Scientist: What is the target, and where does the binder sit on it?

Colleague: It is a Spo0E-like sporulation regulatory protein from Cyanophyceae, possibly just one domain of it. The binder is a nanobody, and its modelled site spans the target's helices and a loop between them. All structures and effects here are computed predictions, judged at the interface, not measurements.

Scientist: I'm numbering each chain sequentially, without an antibody scheme.

The target sequence is: MMDAQSLQERIAQVESKRGMLLRYQADPTLSSLSIDIDQALIEIDDLMAEYQRTFPSGFVGKGAEGID

The starting nanobody is: QVQLQESGGGLVQAGGSLRLSCAASGHTFSIFLVGWFRQAPGKEREFVGAIHWSSGRTSYADSVKDRFTISRDNAKNTVYLEMNNLKPEDTAVYYCAAALLTSGGGLGELGFDYWGQGTQVTVSS

Folding the sequences together gives this model.
Amino acid sequence: MMDAQSLQERIAQVESKRGMLLRYQADPTLSSLSIDIDQALIEIDDLMAEYQRTFPSGFVGKGAEGID
Amino acid sequence: QVQLQESGGGLVQAGGSLRLSCAASGHTFSIFLVGWFRQAPGKEREFVGAIHWSSGRTSYADSVKDRFTISRDNAKNTVYLEMNNLKPEDTAVYYCAAALLTSGGGLGELGFDYWGQGTQVTVSS
């Protein structure tokens, strides 16, 4: 069983990948890859939703307003 | 864990062409993007272009658009950077890098997780 800090580090890593994709989405030099970036964001968001169902709100690493 | 190795750098005269290779090994099916970057002495590392691993779609920085082409050889896990009509300002060390969406390597420089060692391109006037 993973401790709370290890779980929060995994959540932070997924949040960072989401942040990276948002930066790519906003970057005009990557505009021809927008379909691929959009699809990747959908996949990340689906992963976060599955994570929330598996690990109820007590394990989400962001503040209370950031649940889901 | 992806390993990347660039090759194909060298000295070329202005107006000439050069093709760089980026051989990928390890967990290559996990790659989201392969990017090409370059760094001239005393300058910050600059984005050149990228290819989406699965589809082969590409994007380019304005400074190299229509002169550089990125492609992928599906059978060899290799990405290429074809550089045409080269100019002295293209002189730099060129790097390939891989970005992954899932866990493994953590967050790397410029959002790319794994980097090659670089290959020197020198364009003489």
């Amino acid at each position: 069983m993973m401790d709370a800090q290890s779980l929060q580090e995994r959540i932070a890593q997924v949040e960072s990948k989401r942040g990276m994709l948002l930066r790519y989405q906003a970057d005009p030099t990557l505009s021809s890859l927008s379909i691929d970036i959009d699809q990747a964001l959908i996949e990340i968001d689906d992963l976060m939703a599955e994570y929330q169902r598996t690990f109820p709100s007590g394990f989400v690493g962001k503040g209370a307003e950031g649940i889901d | 864990q992806v390993q990347l190795q660039e090759s194909g750098g060298g000295l070329v005269q202005a107006g000439g062409s050069l093709r760089l290779s980026c051989a990928a090994s390890g967990h290559t099916f996990s790659i989201f993007l392969v990017g090409w970057f370059r760094q001239a002495p005393g300058k910050e590392r600059e984005f050149v272009g990228a290819i989406h691993w699965s589809s082969g779609r590409t994007s380019y920085a304005d400074s190299v658009k229509d002169r550089f082409t990125i492609s992928r050889d599906n059978a060899k896990n290799t990405v290429y950077l074809e550089m045409n009509n080269l100019k002295p300002e293209d002189t730099a060390v060129y790097y390939c890098a891989a970005a992954l969406l899932t866990s493994g390597g953590g967050l790397g420089e410029l959002g790319f997780d794994y980097w090659g060692q670089g290959t020197q391109v020198t364009v003489s006037s």

Does tyrosine in place of the binder's Phe32, in CDR1, improve predicted binding?

Colleague: No, it makes it far worse. Phe32 lies against the target's Leu21, Tyr24, Asp36, Ile37 and Ala40, whereas the mutant has no reliable docked position. Tyrosine adds only a hydroxyl, so this largely nonpolar patch may lack the room or a polar partner for it.

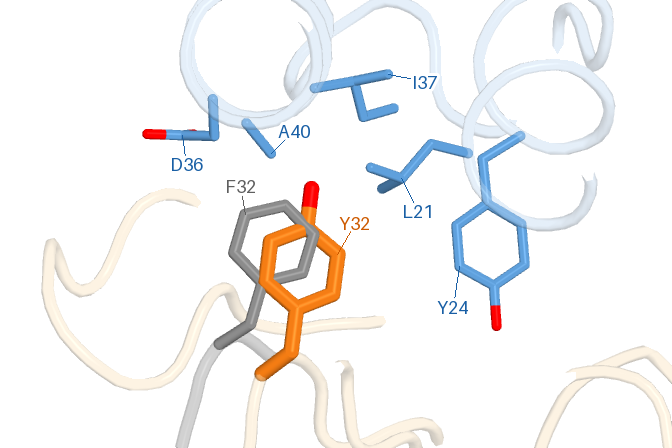
Tyrosine in place of Phe32 near the target's Leu21, Tyr24, Asp36, Ile37 and Ala40, with the old side chain gray, the new one orange and target residues blue. Here and below, any dashes link polar atoms that lie close in one sampled model; some don't hold up in repeat predictions, and the text doesn't count them.

Scientist: Can you tell me whether glycine in place of the binder's Thr102, in CDR3, damages the interface?

Colleague: Yes, binding likely suffers. Neither residue keeps a consistent contact with the target here, but the backbone of the binder's Gly111 loses its hydrogen bond to the target's Tyr24. Glycine may loosen the loop, with effects some distance away.

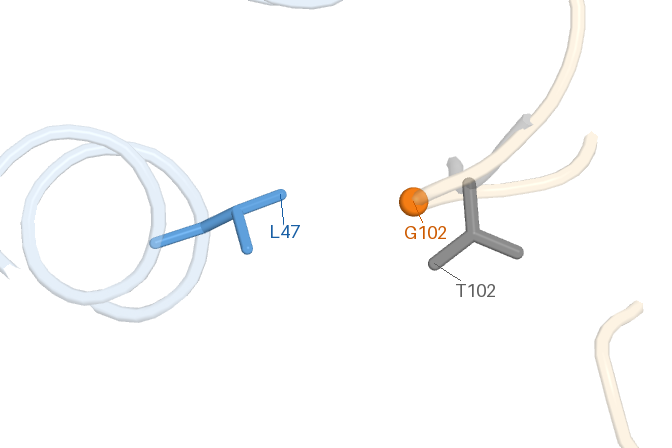
Glycine in place of Thr102, shown with the target's Leu47.

Scientist: Is leucine in place of the binder's Ala99, also in CDR3, bad news?

Colleague: No, good news: predicted binding rises. Alanine only grazes the target's Tyr24, while leucine reaches both Met20 and Tyr24. The binder's Phe32 and Leu33 stop packing against Tyr24, and its Gly111 loses the hydrogen bond there, but the added hydrophobic contact apparently outweighs that. This mutant becomes the current lead.

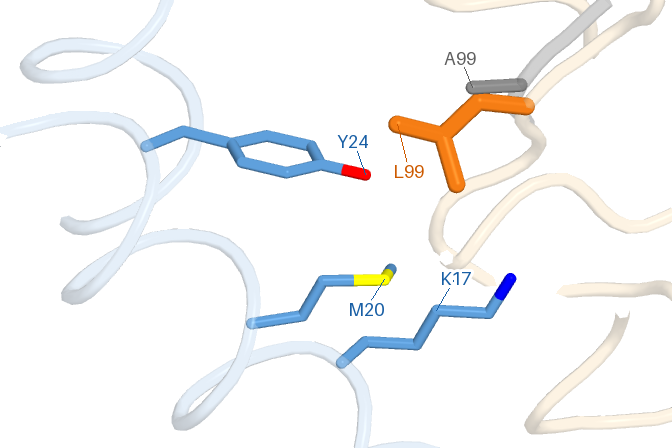
Leucine in place of Ala99 beside the target's Lys17, Met20 and Tyr24.

Scientist: Should I worry about lysine in place of the binder's Arg57, in CDR2?

Colleague: Yes, binding is predicted to worsen sharply. Arginine rests on the target's Ile35 and forms a salt bridge with Asp36. Lysine keeps the bridge but packs against Asp36 instead of Ile35. Positive charge alone seems insufficient, and arginine's longer reach and flat, hydrogen-bonding tip may matter.

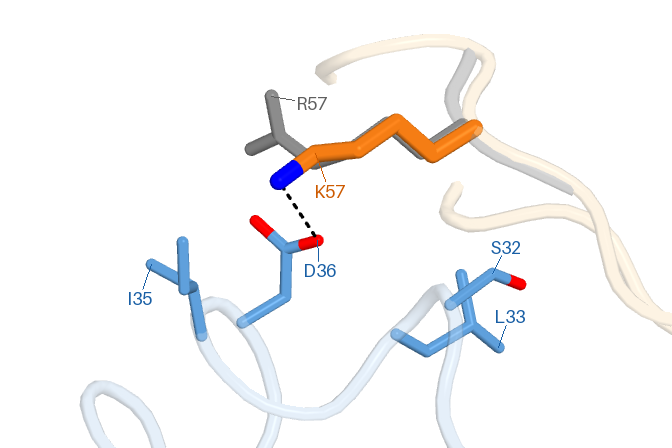
Lysine in place of Arg57 near the target's Ser32, Leu33, Ile35 and Asp36.

Scientist: In which direction does valine in place of the binder's neighbouring Thr58 push binding?

Colleague: Downward, in the prediction. Thr58 makes a backbone hydrogen bond to the target's Ser32, while valine merely brushes Ser32 and Leu33. The binder's Leu107 also loses contact with the target's Ser16. Valine has the same backbone and a similar shape, so threonine's hydroxyl may help position this stretch.

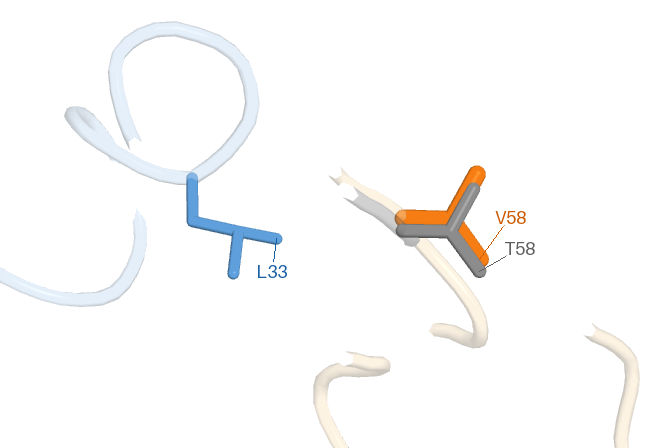
Valine in place of Thr58, shown with the target's Leu33.

Scientist: Does phenylalanine in place of the binder's Arg57 improve predicted binding?

Colleague: No, it makes it much worse, and the complex can't be placed with confidence. A neutral ring cannot replace arginine's salt bridge to the target's Asp36. Together with the lysine mutant, this suggests the position needs both arginine's charge and its shape.

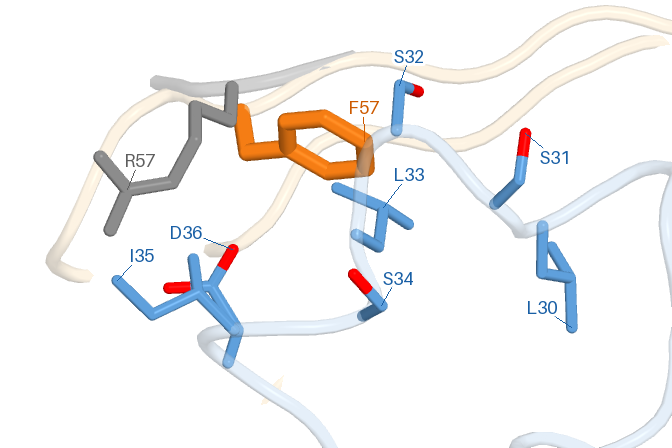
Phenylalanine in place of Arg57, laid onto the earlier design's pose, beside the target's stretch from Leu30 to Asp36.

Scientist: Would isoleucine in place of the binder's Leu101, in CDR3, damage the interface?

Colleague: No, binding likely holds. Leucine touches the target's Leu21 and Ala40, and isoleucine keeps Leu21 while trading Ala40 for Ile44. The binder's Leu99 also slips off the target's Tyr24. This hydrophobic surface seems to accept either shape, and the current lead keeps leucine.

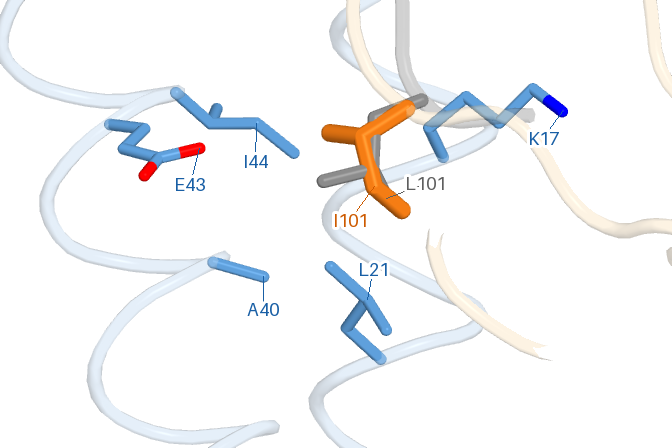
Isoleucine in place of Leu101 among the target's Lys17, Leu21, Ala40, Glu43 and Ile44.

Scientist: Is tryptophan in place of the binder's Phe112, further along CDR3, bad news?

Colleague: No, predicted binding rises. Phenylalanine hardly meets the target's Tyr24, whereas tryptophan hydrogen-bonds to it. Tryptophan stays aromatic and adds a ring NH, which plausibly suits tyrosine's hydroxyl. The gain comes despite the binder losing Leu99's packing on Tyr24, Leu110's backbone hydrogen bond to that same residue, and Leu107's contact with the target's Ser16. The current lead now carries Leu99 and Trp112.

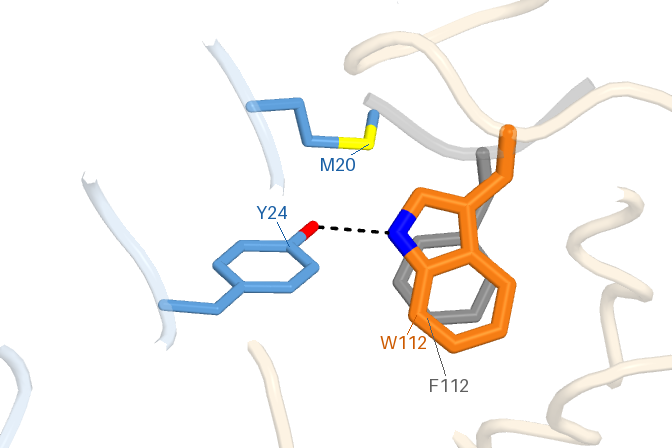
Tryptophan in place of Phe112 beside the target's Met20 and Tyr24.

Scientist: Should I worry about glutamate in place of the binder's Asp113, next door?

Colleague: Yes, binding is predicted to weaken. Both acids form a salt bridge with the target's Lys17, but with glutamate the binder's Thr58 loses its backbone hydrogen bond to the target's Ser32. The longer side chain might shift how the nanobody sits, though the local contacts don't show why.

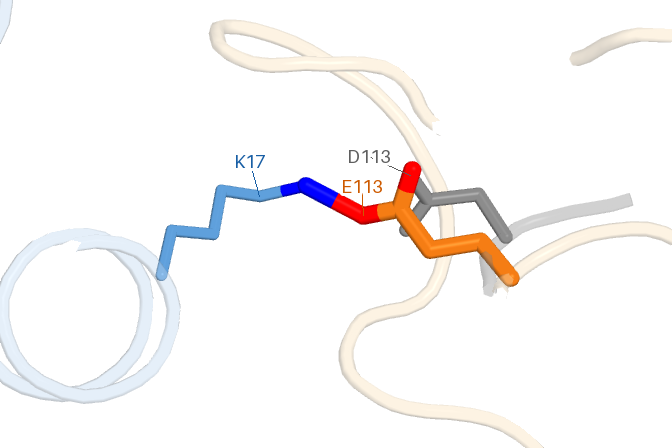
Glutamate in place of Asp113, shown with the target's Lys17.

Scientist: Which way does tryptophan in place of the binder's Leu33, in CDR1, push binding?

Colleague: Steeply downward, as modelled. In the current lead, this leucine only skims the target's own Leu33, and with tryptophan no dependable binding arrangement emerges. A light contact need not mean spare room, and the bulky rings may crowd the target or the neighbouring binder loops.

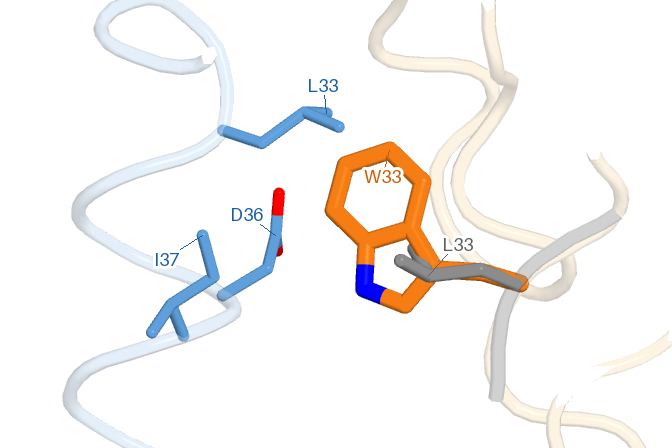
Tryptophan in place of the binder's Leu33, laid onto the earlier design's pose, near the target's Leu33, Asp36 and Ile37.

Scientist: Does lysine in place of the binder's His52, in CDR2, improve predicted binding?

Colleague: No, it makes it worse. Histidine packs against the target's Asp36 and hydrogen-bonds to it. Lysine keeps the packing and forms a salt bridge, and the binder's Trp112 gains packing on the target's Tyr24, so the contacts don't explain the decline. Perhaps a second positive charge adds little when the binder's Arg57 already pairs with Asp36.

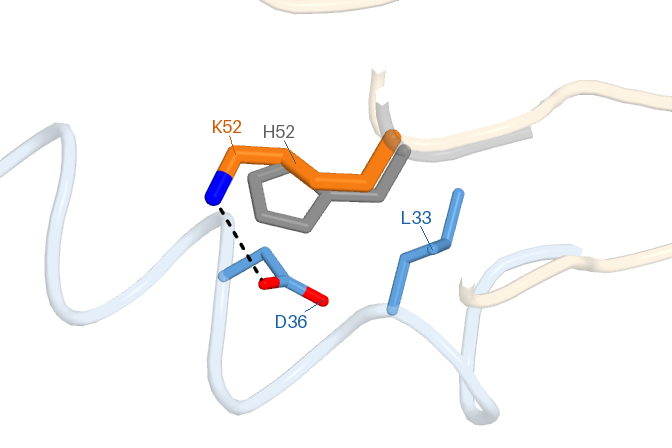
Lysine in place of His52 beside the target's Leu33 and Asp36.

Scientist: Can you tell me whether methionine in place of the binder's Ser59, in CDR2, harms the interface?

Colleague: Yes, binding likely suffers badly. Both residues touch the target's Leu30 and Leu33, but only serine hydrogen-bonds to the backbone of Thr29. Even beside two leucines, a small hydroxyl-bearing residue seems to fit this target loop better than a long hydrophobic one.

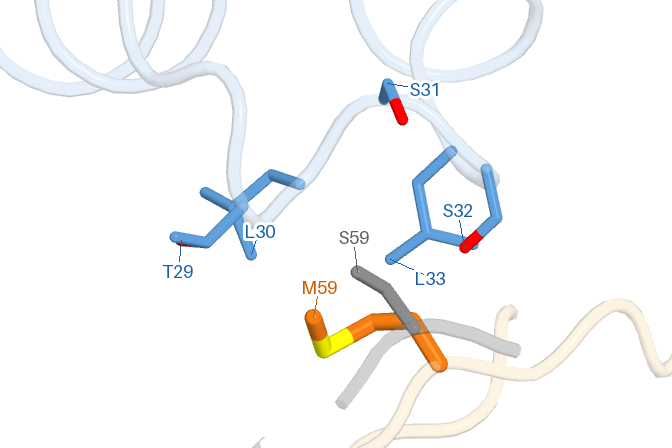
Methionine in place of Ser59 against the target's loop from Thr29 to Leu33.

Scientist: Is alanine in place of the binder's Phe32 bad news?

Colleague: Yes, predicted binding falls heavily. In the current lead, the ring covers the target's Asp36, Ile37 and Ala40, and without it the model settles on no convincing complex. A methyl group presumably leaves too much of that space empty.

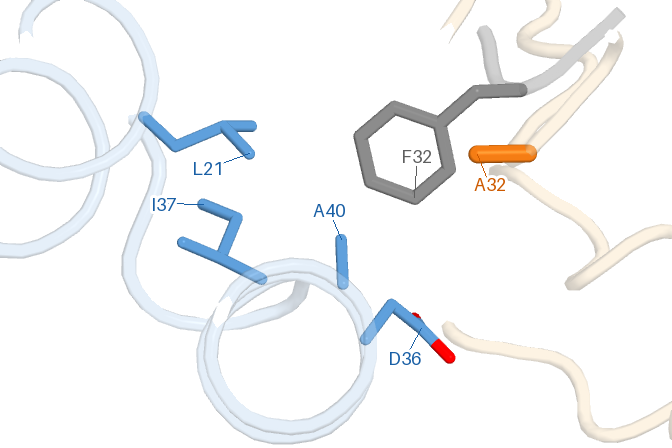
Alanine in place of Phe32 near the target's Leu21, Asp36, Ile37 and Ala40.

Scientist: Should I worry about asparagine in place of that same Phe32?

Colleague: Yes, binding is predicted to be far worse, again without a trustworthy pose. A small polar amide is a poor substitute for a ring against the target's Ile37 and Ala40. Taken with tyrosine and alanine, this suggests a close fit to phenylalanine's size and nonpolar character.

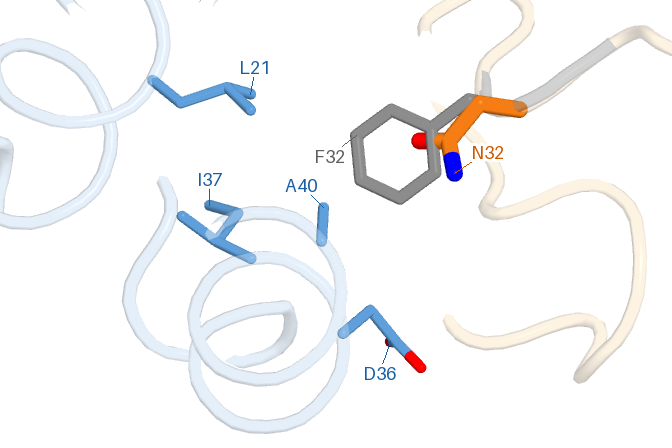
Asparagine in place of Phe32, laid onto the earlier design's pose, near the target's Leu21, Asp36, Ile37 and Ala40.

Scientist: With Trp112 now present, in which direction does isoleucine in place of the binder's Leu101 push binding?

Colleague: Nowhere much; predicted binding stays put. Leucine here packs against the target's Ala40, and isoleucine adds Leu21 and Ile44. Touching more residues brings no clear benefit, perhaps because the two isomers bury similar amounts of surface. Leucine stays.

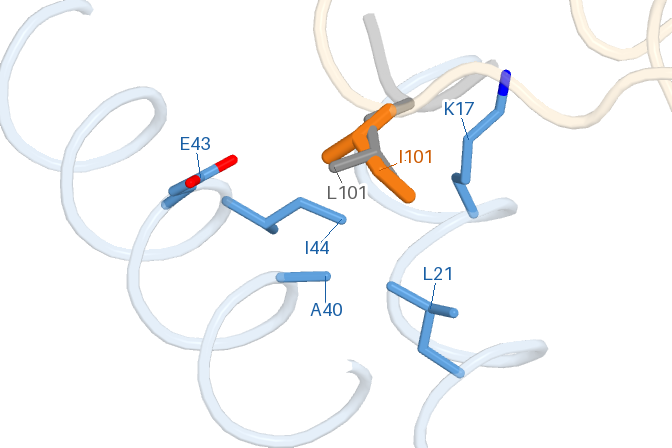
Isoleucine in place of Leu101, shown with the target's Lys17, Leu21, Ala40, Glu43 and Ile44.

Scientist: Does glutamine in place of the binder's Gly106, in CDR3, improve predicted binding?

Colleague: No, it's roughly neutral. Glycine has only a glancing contact with the target's Lys17, and glutamine an equally faint one with Gln13. The position probably lies at the fringe of the interface, and the edit isn't kept.

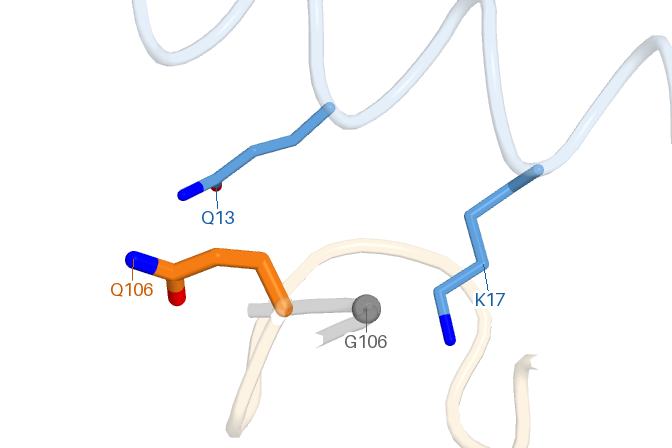
Glutamine in place of Gly106 near the target's Gln13 and Lys17.

Scientist: Which design comes out best overall?

Colleague: The one with leucine in place of Ala99 and tryptophan in place of Phe112. Its modelled interface is confident, and it is predicted to bind far better than the starting nanobody.

Its sequence is: QVQLQESGGGLVQAGGSLRLSCAASGHTFSIFLVGWFRQAPGKEREFVGAIHWSSGRTSYADSVKDRFTISRDNAKNTVYLEMNNLKPEDTAVYYCAALLLTSGGGLGELGWDYWGQGTQVTVSS

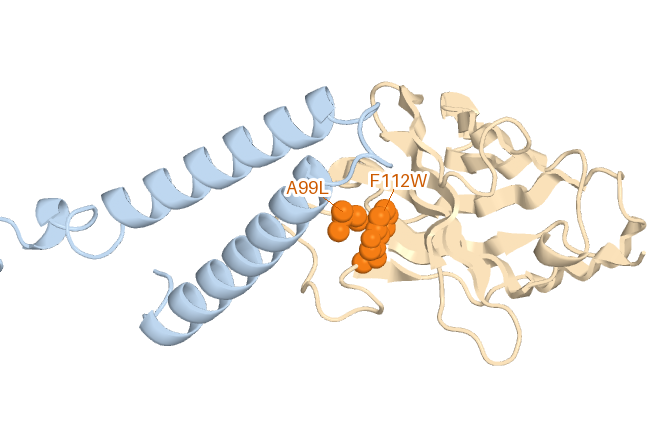
The whole final complex, with the target pale blue, the binder pale orange and the side chains that differ from the start as orange spheres.

Scientist: So what does this target want from a binder?

Colleague: The predictions favor phenylalanine at binder position 32, over the target's Asp36, Ile37 and Ala40. In CDR2, they favor His52 and Arg57 engaging the target's Asp36, with Thr58 and Ser59 hydrogen-bonding to the target's loop at Ser32 and Thr29.

In CDR3, they favor hydrophobic Leu99 against the target's Met20, Trp112 hydrogen-bonding to its Tyr24, and the short acid Asp113 paired with its Lys17. Binder position 101 takes leucine or isoleucine, and 106 tolerates glutamine. Thr102 is worth keeping over glycine, and in the best design it rests on the target's Leu47 and makes a backbone hydrogen bond to Arg10.

They argue against tryptophan at binder position 33, methionine at 59 and every tested replacement for Phe32 or Arg57. Even similar side chains deserve caution, since lysine at 57 and glutamate at 113 both keep their salt bridges yet weaken predicted binding.